# A nanobody against an FMN reductase-like protein

The target was an NADPH-dependent FMN reductase-like domain-containing protein from Lactobacillaceae. Its site spanned helices, strands and loops, mixing hydrophobic side chains with polar groups and lysines.

Target sequence: MKYLFINASANPGGTTANLAGQLLKGKDYETFNLADYHIYPLGQENTSNDQFNELCGQVRKADVLIIGTPVYWSSMSAYMKIMIDRMTNVMGENNPFSGKNLYLIIDGSAPQDTIPHVKHVWEHVSRRFNMNFKKTVTNV

Starting nanobody: QVQLVETGGGLVQPGGSLRLSCAASGFTLSLFDFGWARQVPGKGLEWVSRISTEGNTYYQDSVKGRFTISRDNAKSTVYLQMNSLKPEDTAVYYCAKLEDDLFGPDELWGQGTQVTVSS

Predicted complex (target, then binder):
């Protein structure tokens, strides 16, 4: 199994990464920190330095995706939301997410409805992109 | 440094109750499923109960309705409330941190706690 941790935290070395490390203890895994890359919002991706294709390249190599977000302002991070929106560009035959097993990490506790909201977004995304949504885990 | 420690076993009369505790240290409890298993004298190890990260609970038929598994993530502890105890519940009870199928068969076990149900 090839594991890829996609980190949607503004802090690559923060709590979200620590939770992923605990979940993946004893496994070799790759890390893609979204905050370290230029992935522009949908509609602004027409630039020569956009790096969404680098994310897709890493996703193609993986069997298991662990995607983690802190709670920012009662929701997923902007990094996660931008990535979800940009996944529109690879819907259909060029879909690197198809067949992948997905684990969602939500790092944060308040307000209580944040966890089910972010989980429901990924349930919908997983259905549309033919992913196997396995589990949501939190630190609460 | 990573460990599970069971407490709460002991000697109890038939029909009595015990509450087992499983204290986790060195990791974030909320990331994992947990279970209780028991070793009955002269028999193999058998699963008793399981609790998922999402709070879903599962029980062996012989304990359903009498035993309740729960977790308190803030206290890093898993519990097994055992009511209406019978002599056949006599066993060493183990707590286990369970791995998801995709992460392999690696499990972490506690040392066990003895439960003896006898008049």
């Amino acid at each position: 199994m090839k594991y890829l941790f996609i980190n949607a935290s503004a802090n690559p070395g923060g709590t979200t990464a620590n939770l992923a490390g605990q979940l993946l203890k004893g496994k070799d895994y790759e890390t893609f920190n979204l905050a370290d890359y230029h992935i522009y919002p949908l509609g602004q991706e027409n630039t020569s330095n956009d790096q969404f294709n680098e994310l897709c390249g890493q996703v193609r190599k993986a069997d298991v995706l662990i995607i983690g977000t802190p709670v920012y302002w009662s929701s997923m991070s902007a990094y996660m939301k931008i990535m979800i929106d940009r996944m529109t560009n690879v819907m259909g035959e060029n879909n690197p997410f198809s067949g992948k097993n997905l684990y969602l990490i939500i790092d944060g506790s308040a307000p209580q409805d944040t966890i089910p909201h972010v989980k429901h977004v990924w349930e919908h995304v997983s259905r549309r992109f033919n992913m196997n949504f396995k589990k949501t885990v939190t630190n609460v | 440094q990573v460990q599970l420690v069971e407490t709460g076993g002991g000697l109890v009369q038939p029909g009595g109750s015990l509450r087992l505790s499983c204290a986790a240290s060195g990791f974030t409890l909320s990331l994992f499923d947990f279970g209780w298993a028991r070793q009955v004298p002269g028999k193999g190890l058998e699963w008793v109960s399981r609790i998922s990260t999402e709070g879903n609970t599962y029980y062996q038929d012989s304990v359903k309705g009498r035993f309740t598994i729960s977790r308190d993530n803030a206290k890093s502890t898993v519990y097994l409330q055992m009511n209406s105890l019978k002599p056949e519940d006599t066993a060493v009870y183990y707590c286990a941190k369970l791995e998801d199928d995709l992460f392999g068969p690696d499990e972490l076990w506690g040392q066990g706690t003895q439960v003896t149900v006898s008049s």

Residues are numbered sequentially along each chain, not by an antibody scheme. All structures and binding changes were computational predictions, not measurements. Each step made substitutions in the parent sequence, meaning the best binder so far, which stayed the same unless noted.

## 1. L31F and L102I

In the binder's CDR1, L31 rested against target L19, Q22 and V137. In CDR3, L102 touched target N101, Y103 and K134, and its backbone hydrogen-bonded to target Y3. The two substitutions gave a worse predicted binder, which could not be placed reliably. Either new shape may have fitted poorly.

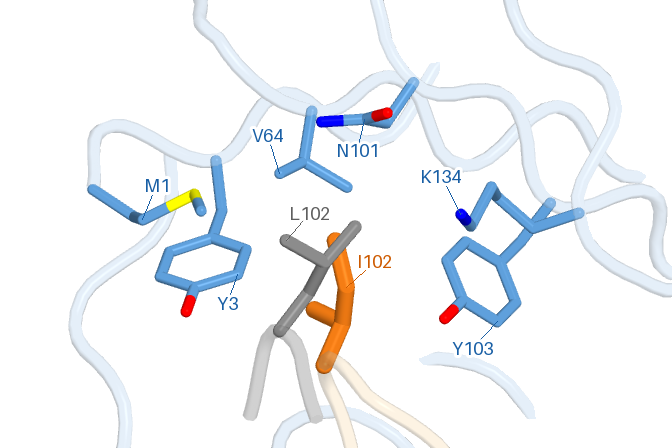
L102I is shown with the old side chain gray, the new one orange, and target residues including N101, Y103 and K134 blue. Each close-up shows one of several predicted models, with close polar atoms joined by dashes; the discussion ignores those that don't recur across predictions.

## 2. F27L and D33A

In CDR1, F27 grazed target Q22, while D33 formed a salt bridge with target K135. With both substitutions in place, predicted engagement was far worse than for the parent sequence. The binding geometry was uncertain, but losing the charge pair was a plausible cause.

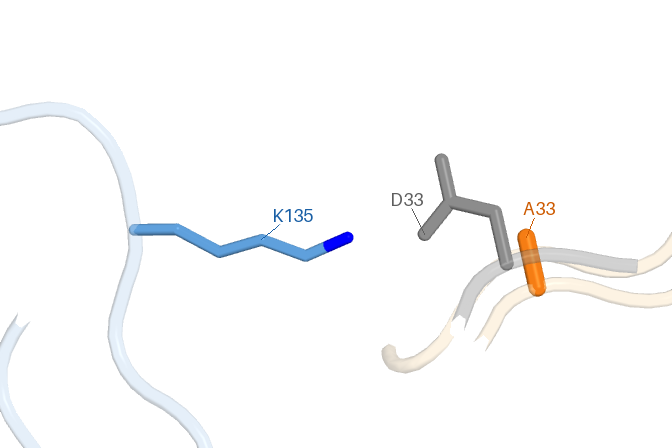
D33A is shown with target K135.

## 3. L31Y and F103L

Binder L31 touched target L19, Q22 and V137. In CDR3, F103 lay among target Y3, L23, L24 and Y103, with a backbone hydrogen bond to target K27. The variant was predicted to bind far less strongly, and no dependable arrangement emerged. Crowding at position 31, underfilling at 103, or both could have been responsible.

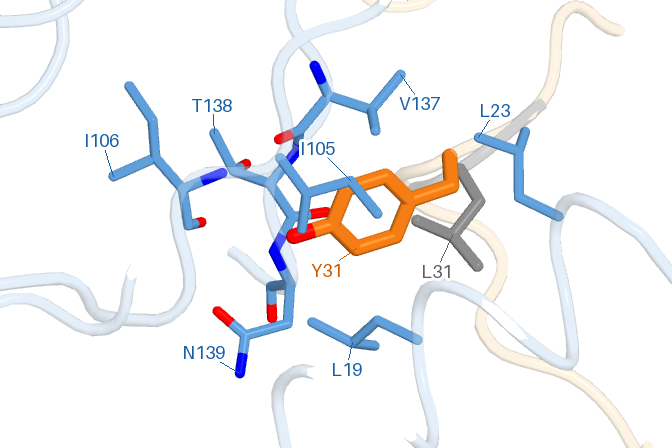
L31Y is superposed on the parent's pose near target L19, L23 and V137.

## 4. L31K and F103M

The same two hydrophobic contacts were replaced by lysine and methionine. Carrying these, the nanobody was expected to be a far weaker binder than the parent sequence. Its placement was unresolved. Burying a charge is costly, and methionine lacks a ring's broad face, so either substitution might have contributed.

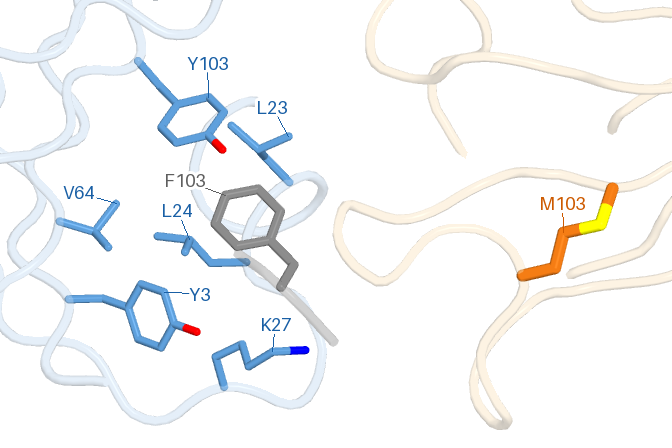
F103M is superposed on the parent's pose near target Y3, L23, L24 and Y103.

## 5. S30G

In CDR1, S30 hydrogen-bonded to the backbone of target T138. The change to glycine increased predicted affinity, and this variant became the parent sequence.

G30 only brushed target V137 and T138, but CDR2 gained hydrogen bonds: T53 and E54 both reached the backbone of target T136, and E54 also reached its side chain. Glycine's small size and flexibility may have let the neighboring loop settle closer, trading one bond for others.

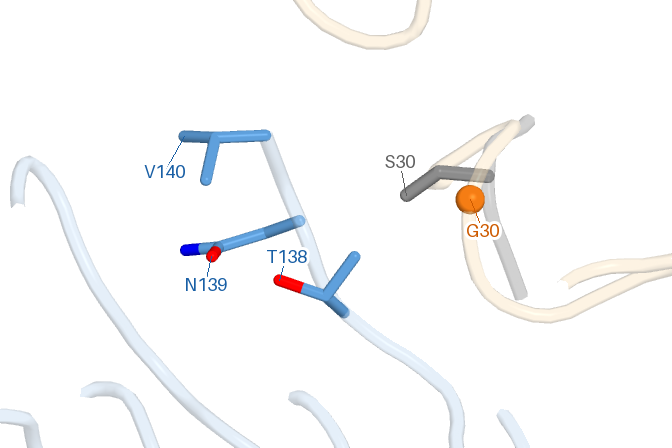
S30G is shown with target T138, N139 and V140.

## 6. D101E and E107I

Neither CDR3 residue touched the target consistently. Lengthening one acid and replacing the other with isoleucine gave a better predicted binder, and both substitutions were carried forward. The new residues made no lasting contact either, so the contacts did not explain the gain.

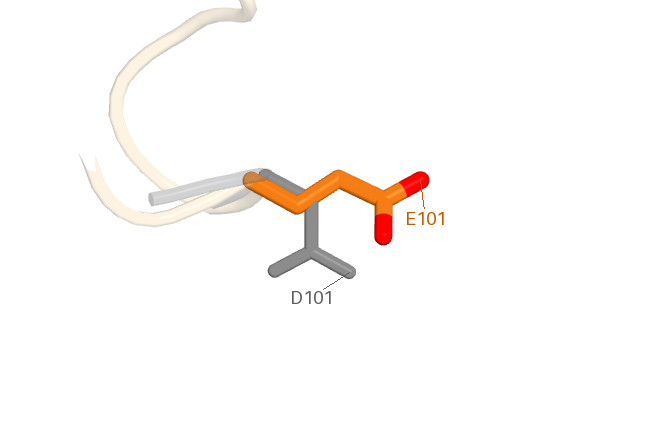
D101E is shown, with no target residue near enough to draw.

## 7. F32H and F103Y

Binder F32, in CDR1, leaned on target L23, which also bordered binder F103. With more polar rings at both positions, modelled engagement was far worse than for the parent sequence. No trustworthy pose was obtained. The added polar groups may have had to shed water without finding hydrogen-bond partners.

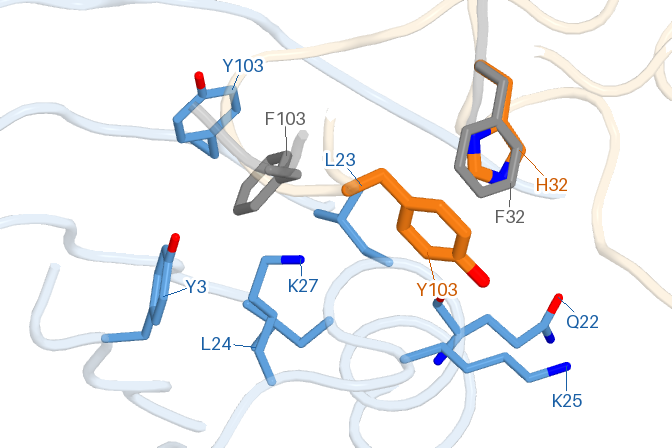
F32H and F103Y are superposed on the parent's pose near target Y3, L23, L24 and Y103.

## 8. D106E

In CDR3, D106 had no regular partner on the target. The D106E variant was predicted to bind about as strongly as the parent sequence and was not retained. Glutamate likewise found no partner, consistent with a conservative change outside the interface.

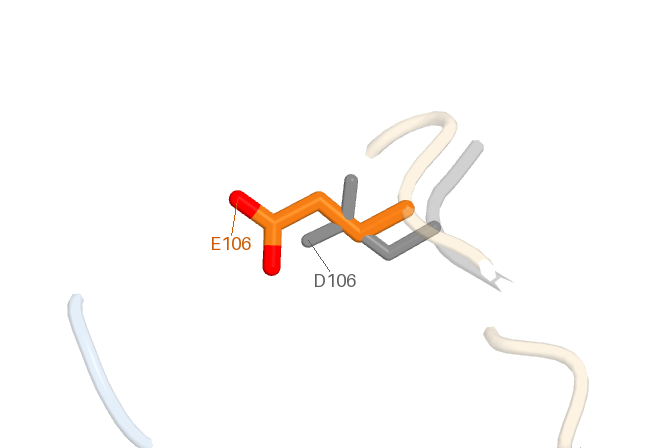
D106E is shown, with no target residue near enough to draw.

## 9. T28A and D100I

In CDR1, T28 touched target L19 and N139 and hydrogen-bonded to target Q22 through both backbone and side chain. In CDR3, D100 packed against and hydrogen-bonded to target Y103, and paired with target K135. Carrying both substitutions, the nanobody was a far weaker predicted binder. Its contacts could not be established, but neither new side chain could supply the old polar interactions, a likely reason for the loss.

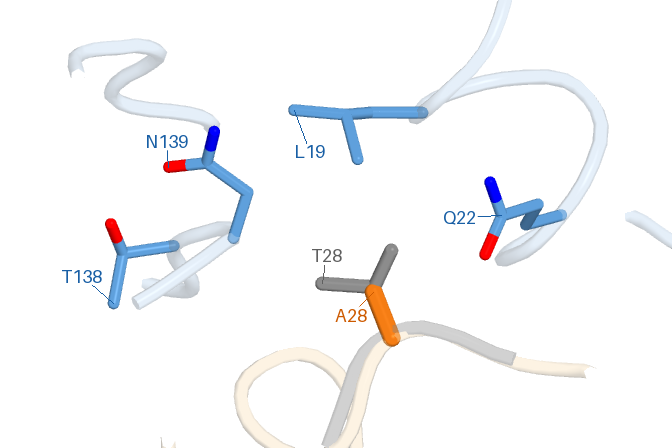
T28A is shown with target L19, Q22 and N139.

## 10. L102D and D106E

Binder L102 lay against target N101, Y103 and K134, whereas D106 had no steady partner. Together, the changes increased predicted affinity, and both entered the parent sequence.

D102 kept the backbone bond to target Y3, packed against target M1, V64, N101 and Y103, and added hydrogen bonds to the last two. Because D106E alone had made little difference, L102D probably supplied the gain by satisfying polar groups that leucine could only cover.

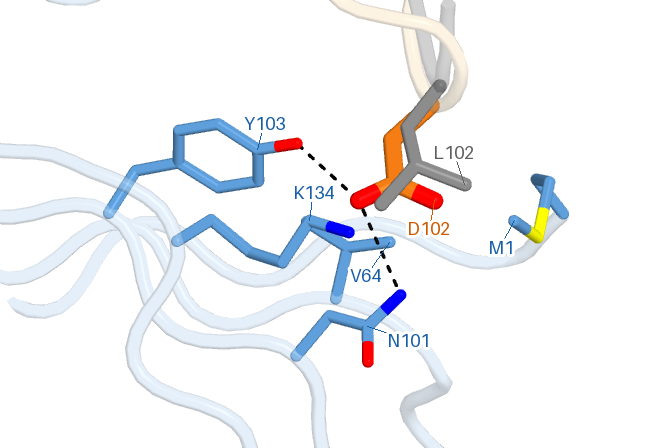
L102D is shown with target M1, V64, N101 and Y103.

## 11. G30S and L31F

Binder G30 skimmed target V137 and T138, while L31 met target L19, Q22 and V137. The substitutions gave a far worse predicted binder with no reliable pose. Serine presumably undid the benefit of step 5, and phenylalanine may have been too bulky.

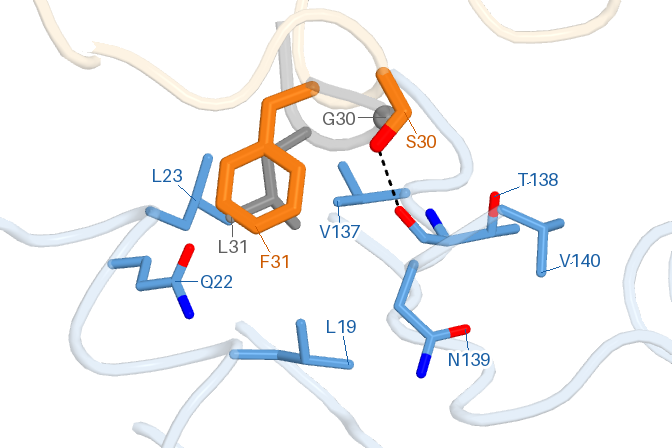
G30S and L31F are shown with target L19, Q22, V137 and T138.

## 12. L31T and F103L

Binder L31 held its usual contacts, and the hydrophobic surroundings of F103 now included target I66. With both substitutions in place, predicted engagement was far worse than for the parent sequence. The complex was poorly defined, but the smaller side chains may have left one or both hydrophobic patches underfilled.

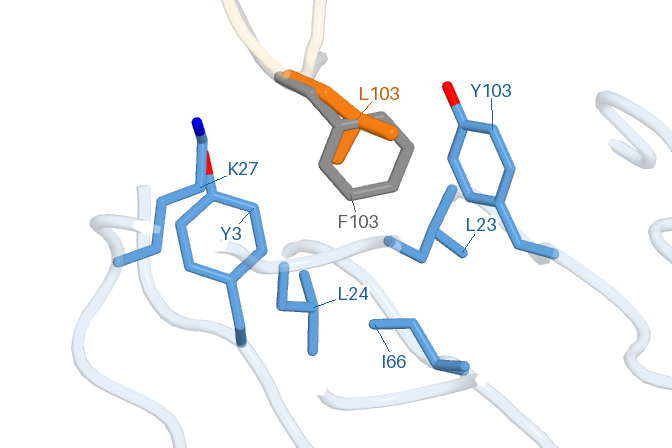
F103L is shown with target Y3, L23, L24, I66 and Y103.

## 13. G30S and D33S

Binder G30 lightly touched target V137 and T138, and D33 paired with target K135. The double-serine variant was predicted to bind far less strongly. S30 regained its bond to the target T138 backbone, but the CDR2 hydrogen bonds to target T136 vanished, and S33 scarcely reached target K135. These losses apparently outweighed a new contact between binder F103 and target V64.

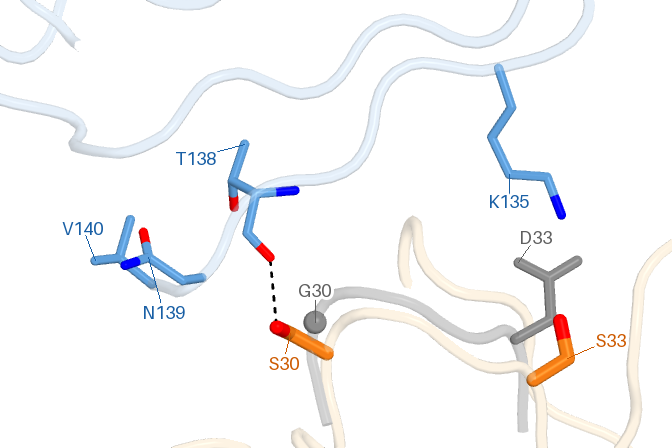
G30S and D33S are shown with target K135 and T138.

## 14. T28Q and F103I

Binder T28 hydrogen-bonded to target Q22, while F103 spanned target Y3, L23, L24, I66 and Y103. Carrying both substitutions, the nanobody was expected to be a far weaker binder. Q28 kept its backbone bond but lost the side-chain bond. I103 packed only against target L24 and Y103, and binder D102 lost touch with target M1 and V64. Both substitutions may therefore have loosened the fit.

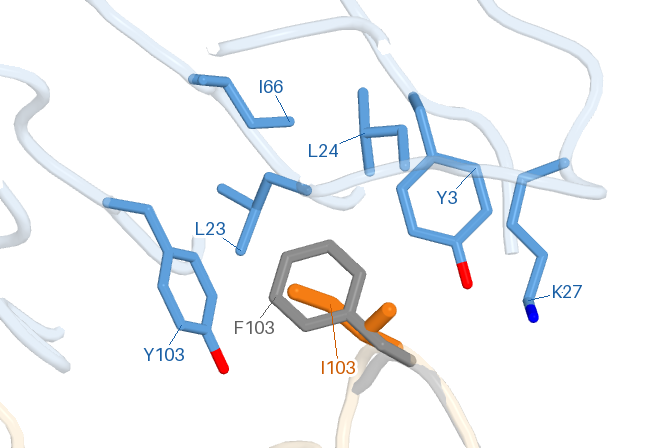
F103I is shown with target Y3, L23, L24, I66 and Y103.

## 15. P105E

In CDR3, P105 made no persistent target contact. The change to glutamate left predicted affinity about the same and was not kept. E105 also lacked a steady partner, suggesting that neither the proline ring nor the added charge mattered much here.

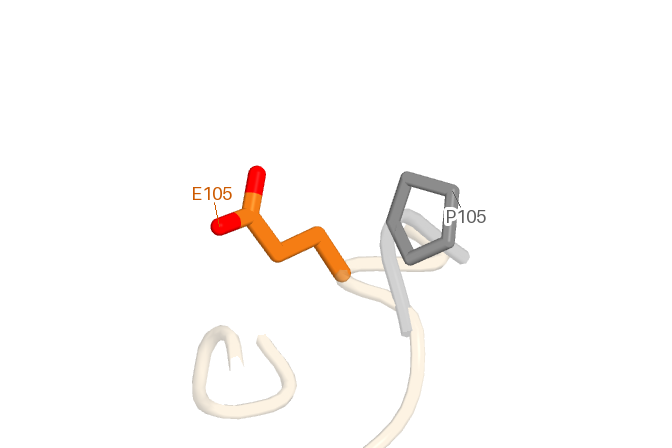
P105E is shown, with no target residue near enough to draw.

## 16. F103R

Binder F103 occupied the hydrophobic cluster around target L23, L24 and I66. Arginine gave a far worse predicted binder. It kept the backbone bond to target K27, but packed only against target L23 and brought its positive charge near target K135. Binder E101 lost a salt bridge to target K134, by then present in the parent sequence, and D102 lost contact with target M1. Poorer packing and charge repulsion probably acted together.

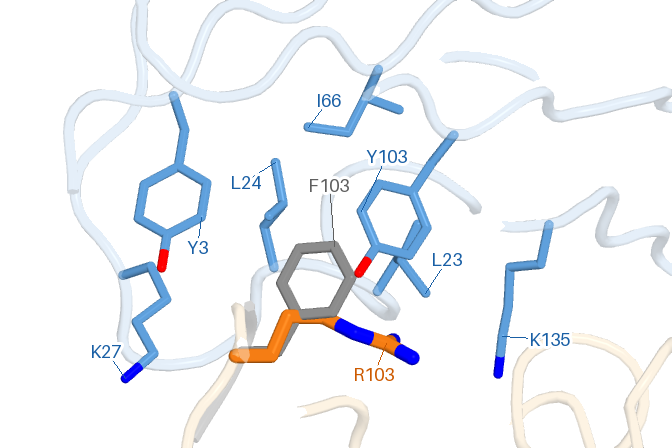
F103R is shown with target L23, L24, Y103 and K135.

## 17. D102K

Binder D102 hydrogen-bonded to target N101 and Y103 and touched target M1 and V64. With lysine in place, modelled engagement was worse than for the parent sequence. K102 made the same contacts as the original leucine, suggesting that aspartate's side-chain hydrogen bonds and extra packing had been useful.

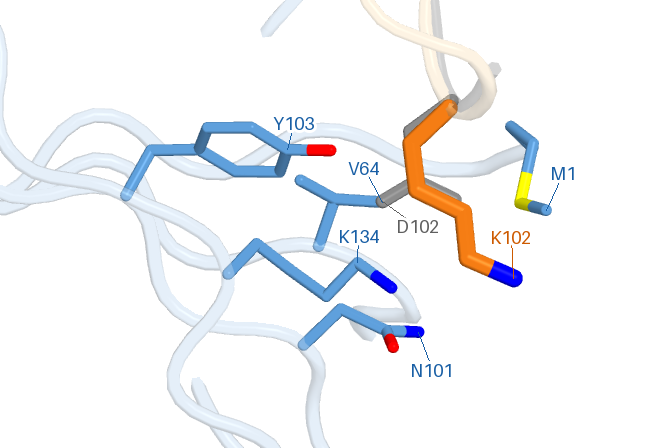
D102K is shown with target N101, Y103 and K134.

## What the target wants from a binder

The best design came from step 10 and carried S30G, D101E, L102D, D106E and E107I. It was predicted to bind far better than the start, with a confidently modelled interface.

Final sequence: QVQLVETGGGLVQPGGSLRLSCAASGFTLGLFDFGWARQVPGKGLEWVSRISTEGNTYYQDSVKGRFTISRDNAKSTVYLQMNSLKPEDTAVYYCAKLEDEDFGPEILWGQGTQVTVSS

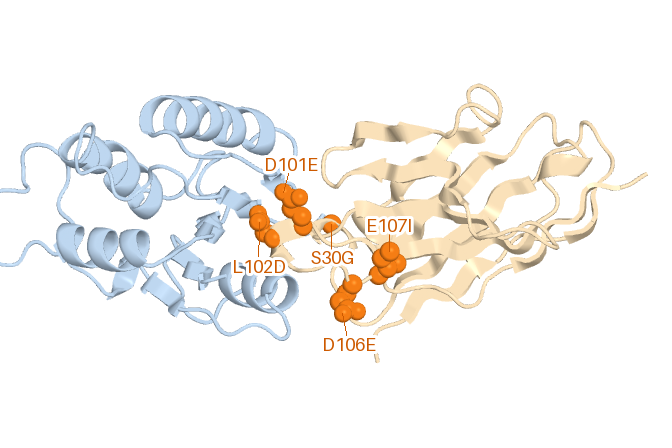
The final complex is shown with the target pale blue, the binder pale orange and side chains differing from the start as orange spheres.

The predictions favored a hydrophobic center: binder F103 among target Y3, L23, L24, I66 and Y103, binder L31 against target L19 and V137, and binder F32 against target L23. Around it, they favored acids facing target lysines, with D33 and D100 paired to K135, E54 to K119 and E101 to K134. They also preferred glycine at binder position 30, which accompanied CDR2 bonding to target T136, and hydrogen-bonding aspartate at 102. Binder T28 and framework N73 added hydrogen bonds to target Q22 and the V140 backbone, respectively.

In the binder, the predictions argued against arginine at 103, lysine at 102 and serine at 30. Every variant replacing T28, L31, F32, D33, D100 or F103 fared worse, although only F103R isolated one of those positions. Positions 105 and 106, outside the interface, tolerated glutamate.